The target is the pyrroloquinoline quinone biosynthesis peptide chaperone PqqD from Chthoniobacterales.

Target sequence: MPNTEINPQSRPALAPKVRLQTDQVTGKTVLLYPEGLLQLNSTAQAVVSRCDGKISVDDILCSLGEEYEVGVETLRSDVSEIFSELHQRRLLVFNL

Starting nanobody, numbered sequentially: QVQLVESGGGLVQPGGRLRLSCAASGFTGPIFEFQWYRQSPGTERELVAAIALLLGFTDYGDSVKGRFTISRDNAKTTVYLEMNSLKPEDTATYYCSAWGIFEPYWGRGTQVTVSS

In silico complex, binder last:
């Protein structure tokens, strides 16, 4: 939703029946859901692996910033775009 | 639309060096990641190297780690693969891939042949 800001205190989680899965042979990571799958690049995998419904958007940004030594403000718009795209595809929900 | 153009392939002797380039154009949004893959006839396409632009990290396939280096220009529109200590086993078509959020785009490939 392009005119709706993502609440930085909301807690992103995979939508019901969506699973993150890594192929043990190829190392490729996908989101699996009843209608198909979505392959993730390394960036999306890092973001999605933190979407456990227990930590907030701001916590996720801080966690990424600490692990990869990147400023939170550098990450905010691009990570928010990843969240929005997943939400539009019904693969991610935001808990309050 | 989106185009990826690889260059820099060729014939080189074992122990030699090559630098591959991949120029990306036609993107309307940010590029999140570049990857290099390679494929020999009769084999599956193998990940060689990745550079995640947002998070600023690189990753390499086990067979090339320590010999190959992925890098990019400051504008984040060209990616490079520096290949050192080349072996006959590195002979393959090398493909560049660029990722928007979730959609990879592929180049046409460039041939690298390592022959004694």
């Amino acid at each position: 939703m392009p005119n709706t800001e993502i609440n930085p205190q909301s807690r992103p989680a995979l939508a019901p029946k969506v699973r993150l899965q890594t192929d043990q042979v190829t190392g490729k990571t996908v989101l699996l859901y009843p209608e198909g799958l979505l392959q993730l690049n390394s960036t999306a995998q890092a973001v999605v692996s933190r979407c456990d419904g227990k930590i907030s958007v701001d916590d996720i940004l801080c966690s990424l910033g600490e692990e990869y030594e990147v400023g939170v403000e550098t990450l905010r718009s691009d990570v928010s775009e990843i969240f929005s795209e997943l939400h539009q595809r019904r693969l991610l929900v935001f808990n309050l | 639309q989106v185009q990826l153009v690889e260059s820099g392939g060729g014939l080189v002797q074992p122990g030699g060096r090559l630098r591959l380039s991949c120029a990306a154009s036609g993107f309307t949004g940010p590029i999140f990641e570049f990857q290099w893959y390679r494929q020999s006839p009769g084999t599956e396409r193998e990940l060689v190297a990745a550079i995640a632009l947002l998070l600023g990290f690189t990753d390499y396939g086990d067979s090339v780690k320590g010999r190959f280096t992925i890098s990019r220009d400051n504008a984040k529109t060209t990616v490079y693969l520096e290949m050192n200590s080349l072996k006959p086993e590195d002979t393959a078509t090398y493909y560049c891939s660029a990722w928007g959020i979730f959609e990879p785009y592929w180049g046409r490939g460039t041939q690298v042949t390592v022959s004694s």

All structures and binding effects here are computed predictions, not measurements.

## Variant 1: F57->R

Once F57->R is in the binder's CDR2, predicted affinity is essentially unchanged, so the starting design remains the template. The phenylalanine rests against target S42 and Y68, while arginine only grazes Y68. That ring contact seems to contribute little.

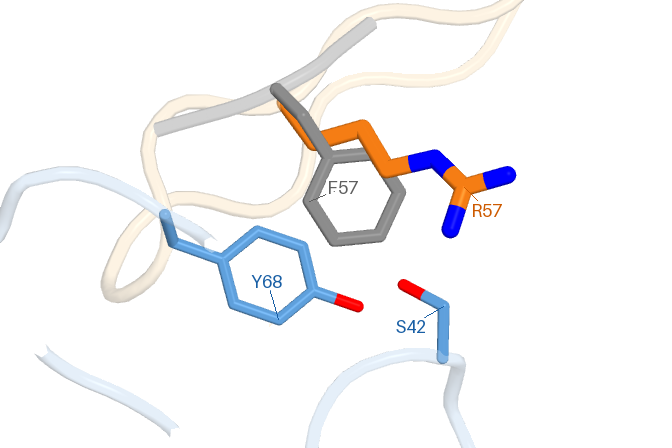
F57->R beside target S42 and Y68, with the old side chain gray, the new one orange and target residues blue. In every panel, a dashed line is a polar contact in that particular model; the description keeps to bonds found in a majority of the models.

## Variant 2: L54->S

After L54->S in CDR2, the binder is predicted to hold the target more tightly, making this the new template. Serine gives up leucine's contact with target L75, stays against T43 and D78, and hydrogen-bonds to D78. A small hydroxyl probably suits that carboxylate better than hydrocarbon does. Elsewhere, binder I101 gains a backbone-to-backbone hydrogen bond with target N41, while binder E33 loses some contacts.

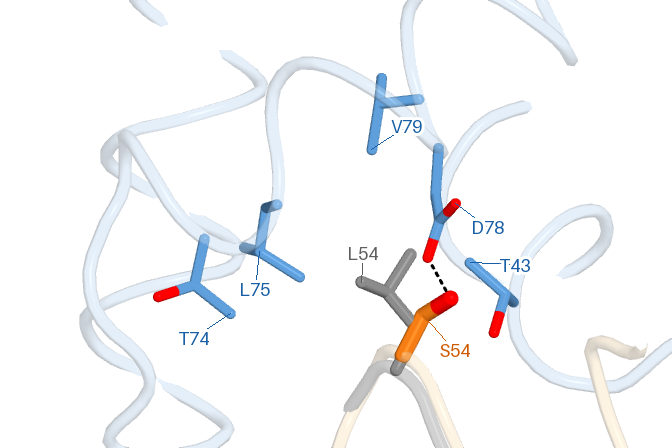
L54->S near target T43, L75 and D78.

## Variant 3: A52->I, L55->I, G100->L

With A52->I and L55->I in CDR2 and G100->L in CDR3, the variant is predicted to outperform the template, and all three carry forward. I52 reaches target Y68, where alanine only brushed S42. Position 55 trades target T43 for V70, T74 and L75 while keeping Y68. Position 100 keeps its backbone hydrogen bond to target N41. Better coverage of the hydrophobic patch around Y68 is a plausible explanation, but this variant cannot separate the mutations.

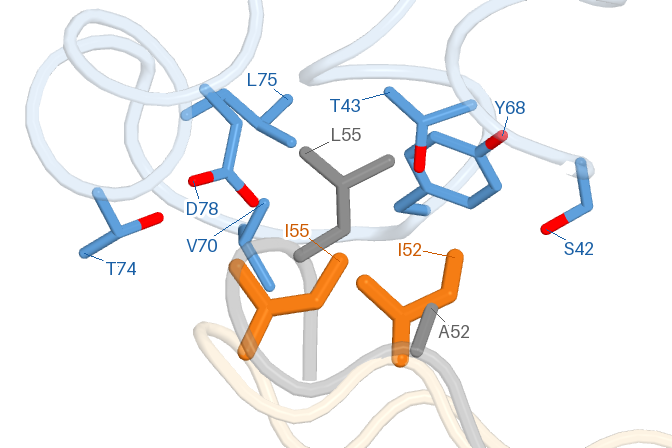
L55->I and A52->I near target Y68, V70, T74 and L75, with the old binder overlaid on the new pose.

## Variant 4: I101->V

With I101->V in CDR3, computed affinity stays about level, and the template is kept. Valine loses target E81 but preserves the contacts with I82 and E85 and the backbone bond to N41. A slightly shorter hydrophobe apparently suffices.

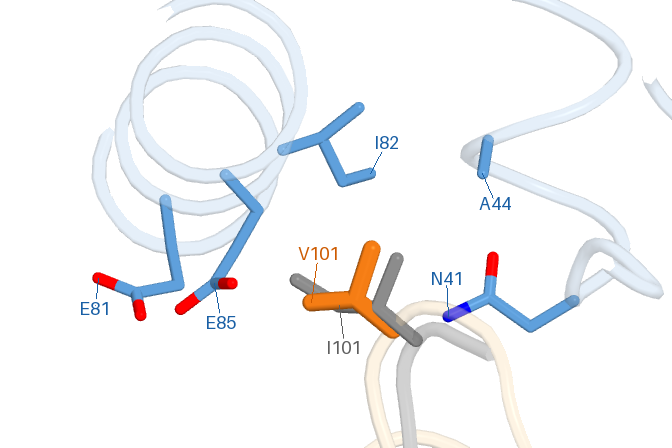
I101->V with target N41, E81, I82 and E85.

## Variant 5: I52->R

After I52->R, the modelled grip is far looser than the template's, so I52 stays. Arginine still touches target Y68 and adds hydrogen bonds to it and T43, but binder I55 loses Y68 and L75. The long, charged side chain probably disrupts hydrophobic packing that is worth more than the new bonds.

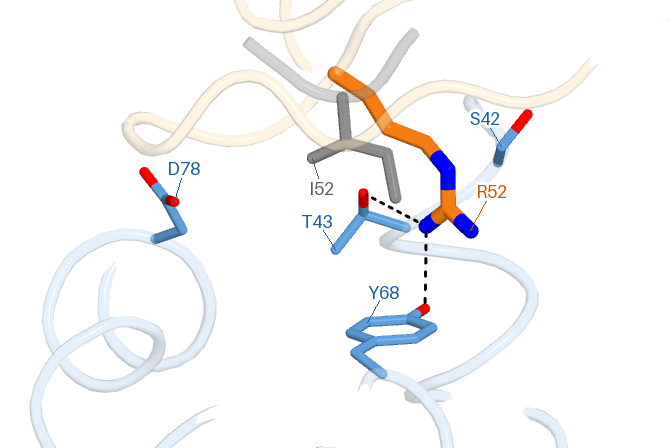
I52->R near target T43 and Y68.

## Variant 6: I55->N, W99->I, P104->I

If I55->N, W99->I and P104->I go in together, the template is predicted to be the far better binder, and it stays. The variant has no reliable pose, so its contacts cannot be read. In the template, I55 covers the target's Y68 patch, W99 lies along Q39, L40 and N41, and P104 skims Q39. Making I55 polar and shrinking W99 could both hurt, but neither can be singled out.

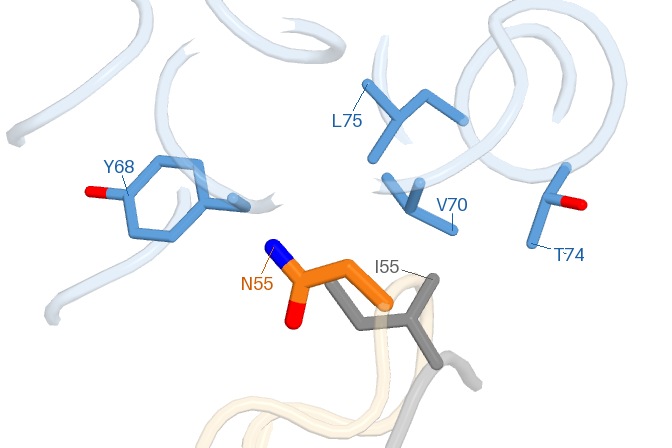
I55->N with target Y68, V70, T74 and L75.

## Variant 7: P30->K

Once P30->K is in CDR1, predicted affinity rises, and this becomes the template. Proline hardly reaches target E81, whereas lysine forms salt bridges with D78 and E81. A flexible, positive side chain is a natural match for this acidic helix face. Binder F32 also regains target I82, and binder E33 regains packing against N41 and S42.

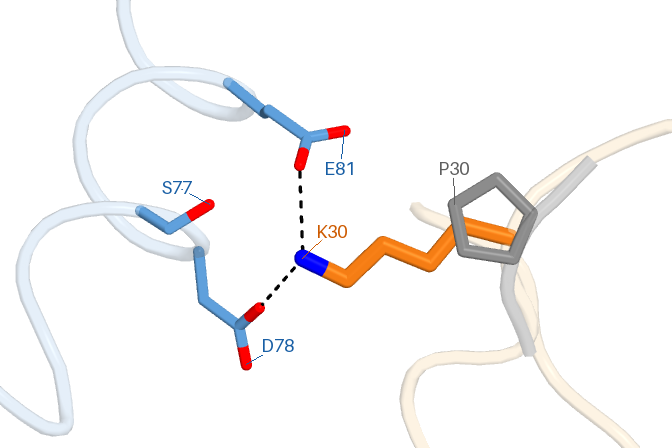
P30->K beside target D78 and E81.

## Variant 8: F57->R

After F57->R in this newer background, the binder is expected to hold on about as tightly as the template, which is retained. Both side chains lie against target Y68, though binder E33 loses its packing against N41 and S42. Again, position 57 does not seem to need a ring.

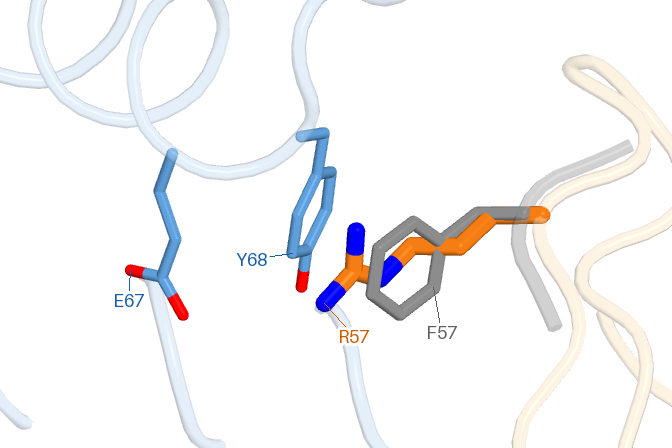
F57->R near target E67 and Y68.

## Variant 9: F34->M

With F34->M in CDR1, the variant is predicted to match the template and is not carried forward. Neither side chain touches the target consistently, which probably explains the indifference. Binder P104 loses target Q39 at no evident cost.

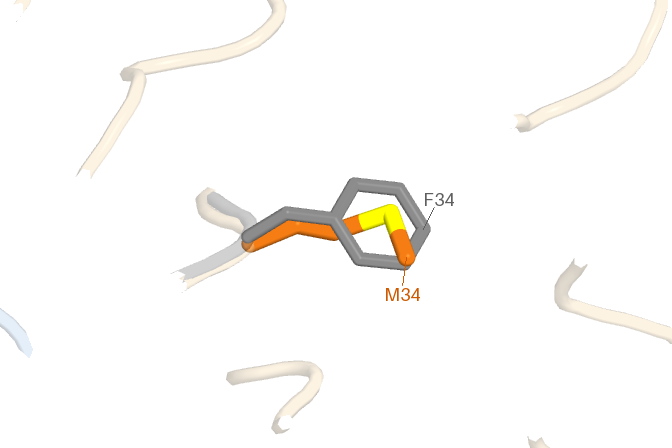
F34->M, with no target residue close enough to draw.

## Variant 10: G29->R

Once G29->R is in CDR1, computed affinity is about the same, so G29 stays. Glycine has no stable target contact, and arginine only brushes E85. Unlike K30, it forms no salt bridge, suggesting that positive charge needs precise placement to help.

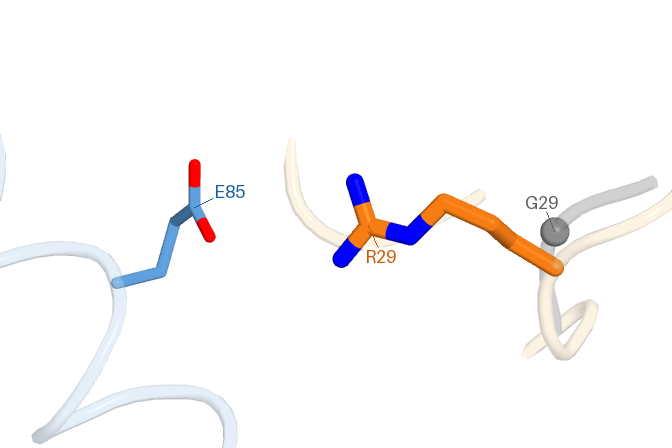
G29->R near target E85.

## Variant 11: F102->Q

After F102->Q in CDR3, the predicted hold is far weaker, and the template stands. Phenylalanine nestles among target L38, L40, E85, L86 and R89, while glutamine keeps only L38. A polar amide is probably a poor filler for this leucine-lined site.

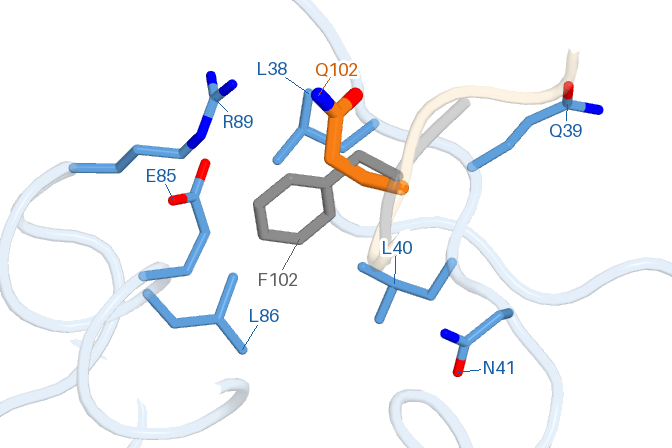
F102->Q among target L38, L40, E85, L86 and R89.

## Variant 12: I101->T

If I101->T goes in, the template is expected to be the better binder, so it stays. Threonine keeps target I82, E85 and a backbone hydrogen bond to N41, but loses E81. Valine is similar in size and loses E81 harmlessly, so the likely problem is putting a hydroxyl against hydrophobic I82.

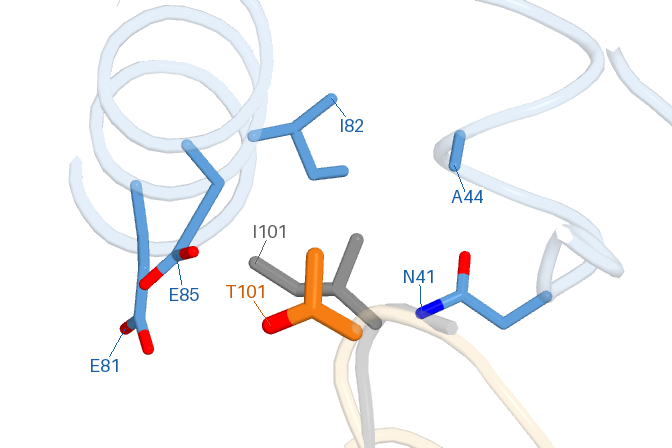
I101->T with target N41, I82 and E85.

## Variant 13: P104->Q

With P104->Q in CDR3, predicted affinity is higher, giving a new template. Proline touches target Q39, while glutamine has no lasting target contact, so the local contacts do not explain the gain. Binder E33 picks up a hydrogen bond to target T43, which may reflect a small shift in the loops.

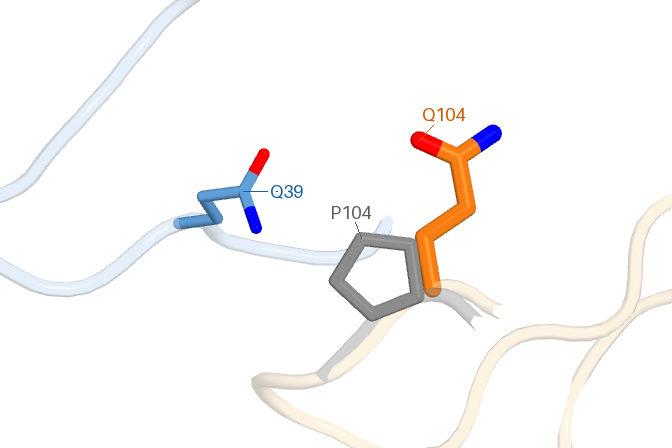
P104->Q near target Q39.

## Variant 14: F102->Y

After F102->Y, the binder is modelled as holding more loosely than the template, so F102 stays. Tyrosine hydrogen-bonds to target E85 and R89 but loses L40 and L86, and binder E33 loses its new bond to T43. As with glutamine, added polarity seems to cost contact with the leucines, though the retained ring may limit the damage.

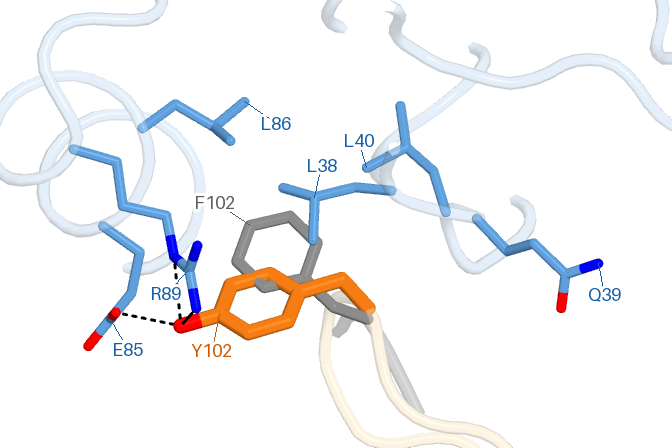
F102->Y among target L40, E85, L86 and R89.

## Variant 15: W99->T

If W99->T is made in CDR3, the template is predicted to bind better and is kept. Tryptophan spans target Q39, L40 and N41, whereas threonine scarcely reaches N41. A new hydrogen bond from binder Q104 to target Q39 apparently cannot replace that broad ring surface.

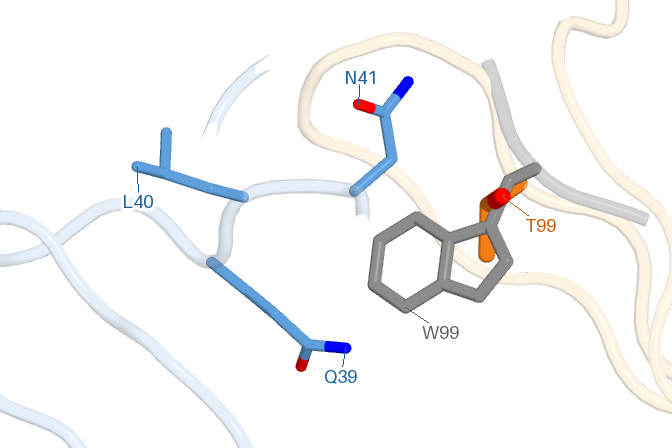
W99->T beside target Q39, L40 and N41.

## Variant 16: I52->A

Once I52->A restores the original alanine, predicted affinity is far lower, so the template stays. Alanine loses target Y68 and only skims S42 and T43. The effects spread, with binder K30 losing its salt bridge to target E81. Taken with the arginine result, this suggests that position 52 needs moderate hydrophobic bulk to seat the binder.

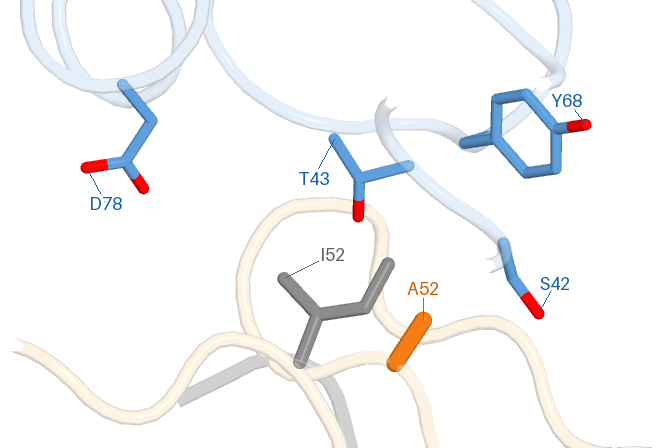
I52->A near target S42, T43 and Y68.

## Variant 17: F32->Y, E33->D, F57->N

After F32->Y and E33->D in CDR1 and F57->N in CDR2, the predicted grip is looser, and the template is retained. Y32 keeps target D78 and I82 and swaps packing against E81 for a hydrogen bond. The shorter D33 still bonds to target S42 but loses T43 and the packing against N41 and S42. N57 still touches target Y68. The reduced reach at 33 is a reasonable suspect, though no mutation is isolated.

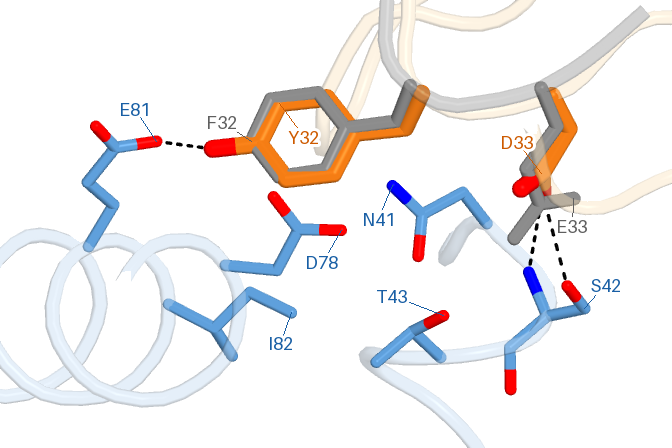
F32->Y and E33->D near target S42, T43, D78, E81 and I82.

## What the target wants

The best design is variant 13, which carries P30->K, A52->I, L54->S, L55->I, G100->L and P104->Q. It has a confidently modelled interface and is predicted to bind far better than the start.

Final sequence: QVQLVESGGGLVQPGGRLRLSCAASGFTGKIFEFQWYRQSPGTERELVAAIILSIGFTDYGDSVKGRFTISRDNAKTTVYLEMNSLKPEDTATYYCSAWLIFEQYWGRGTQVTVSS

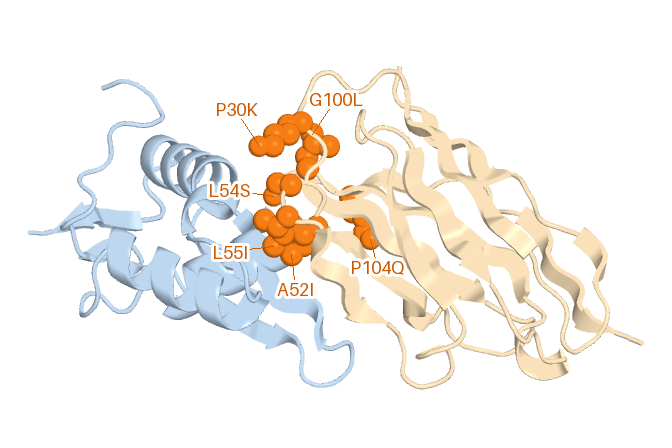
The final complex, with the target pale blue, the binder pale orange and side chains that differ from the start as orange spheres.

The predictions favor hydrophobic side chains in two main areas. Binder I52 and I55 together cover target Y68, V70, T74 and L75. In CDR3, F102 fills the site lined by target L38, L40 and L86, isoleucine or valine at 101 sits against target I82, and the large W99 covers target Q39 to N41.

They favor polar groups where a partner is within reach: binder K30 for target D78 and E81, binder S54 for D78, and binder E33 for S42 and T43. The backbone at binder positions 100 and 101 bonds to target N41. Glutamine is preferred to proline at binder position 104 for unclear reasons, while 29, 34 and 57 tolerate the single mutations tried.

The predictions argue against shrinking binder residues 52 or 99, putting arginine at 52, or adding polarity at 101 or 102. At 52 and 102, new hydrogen bonds do not appear to repay lost hydrophobic packing.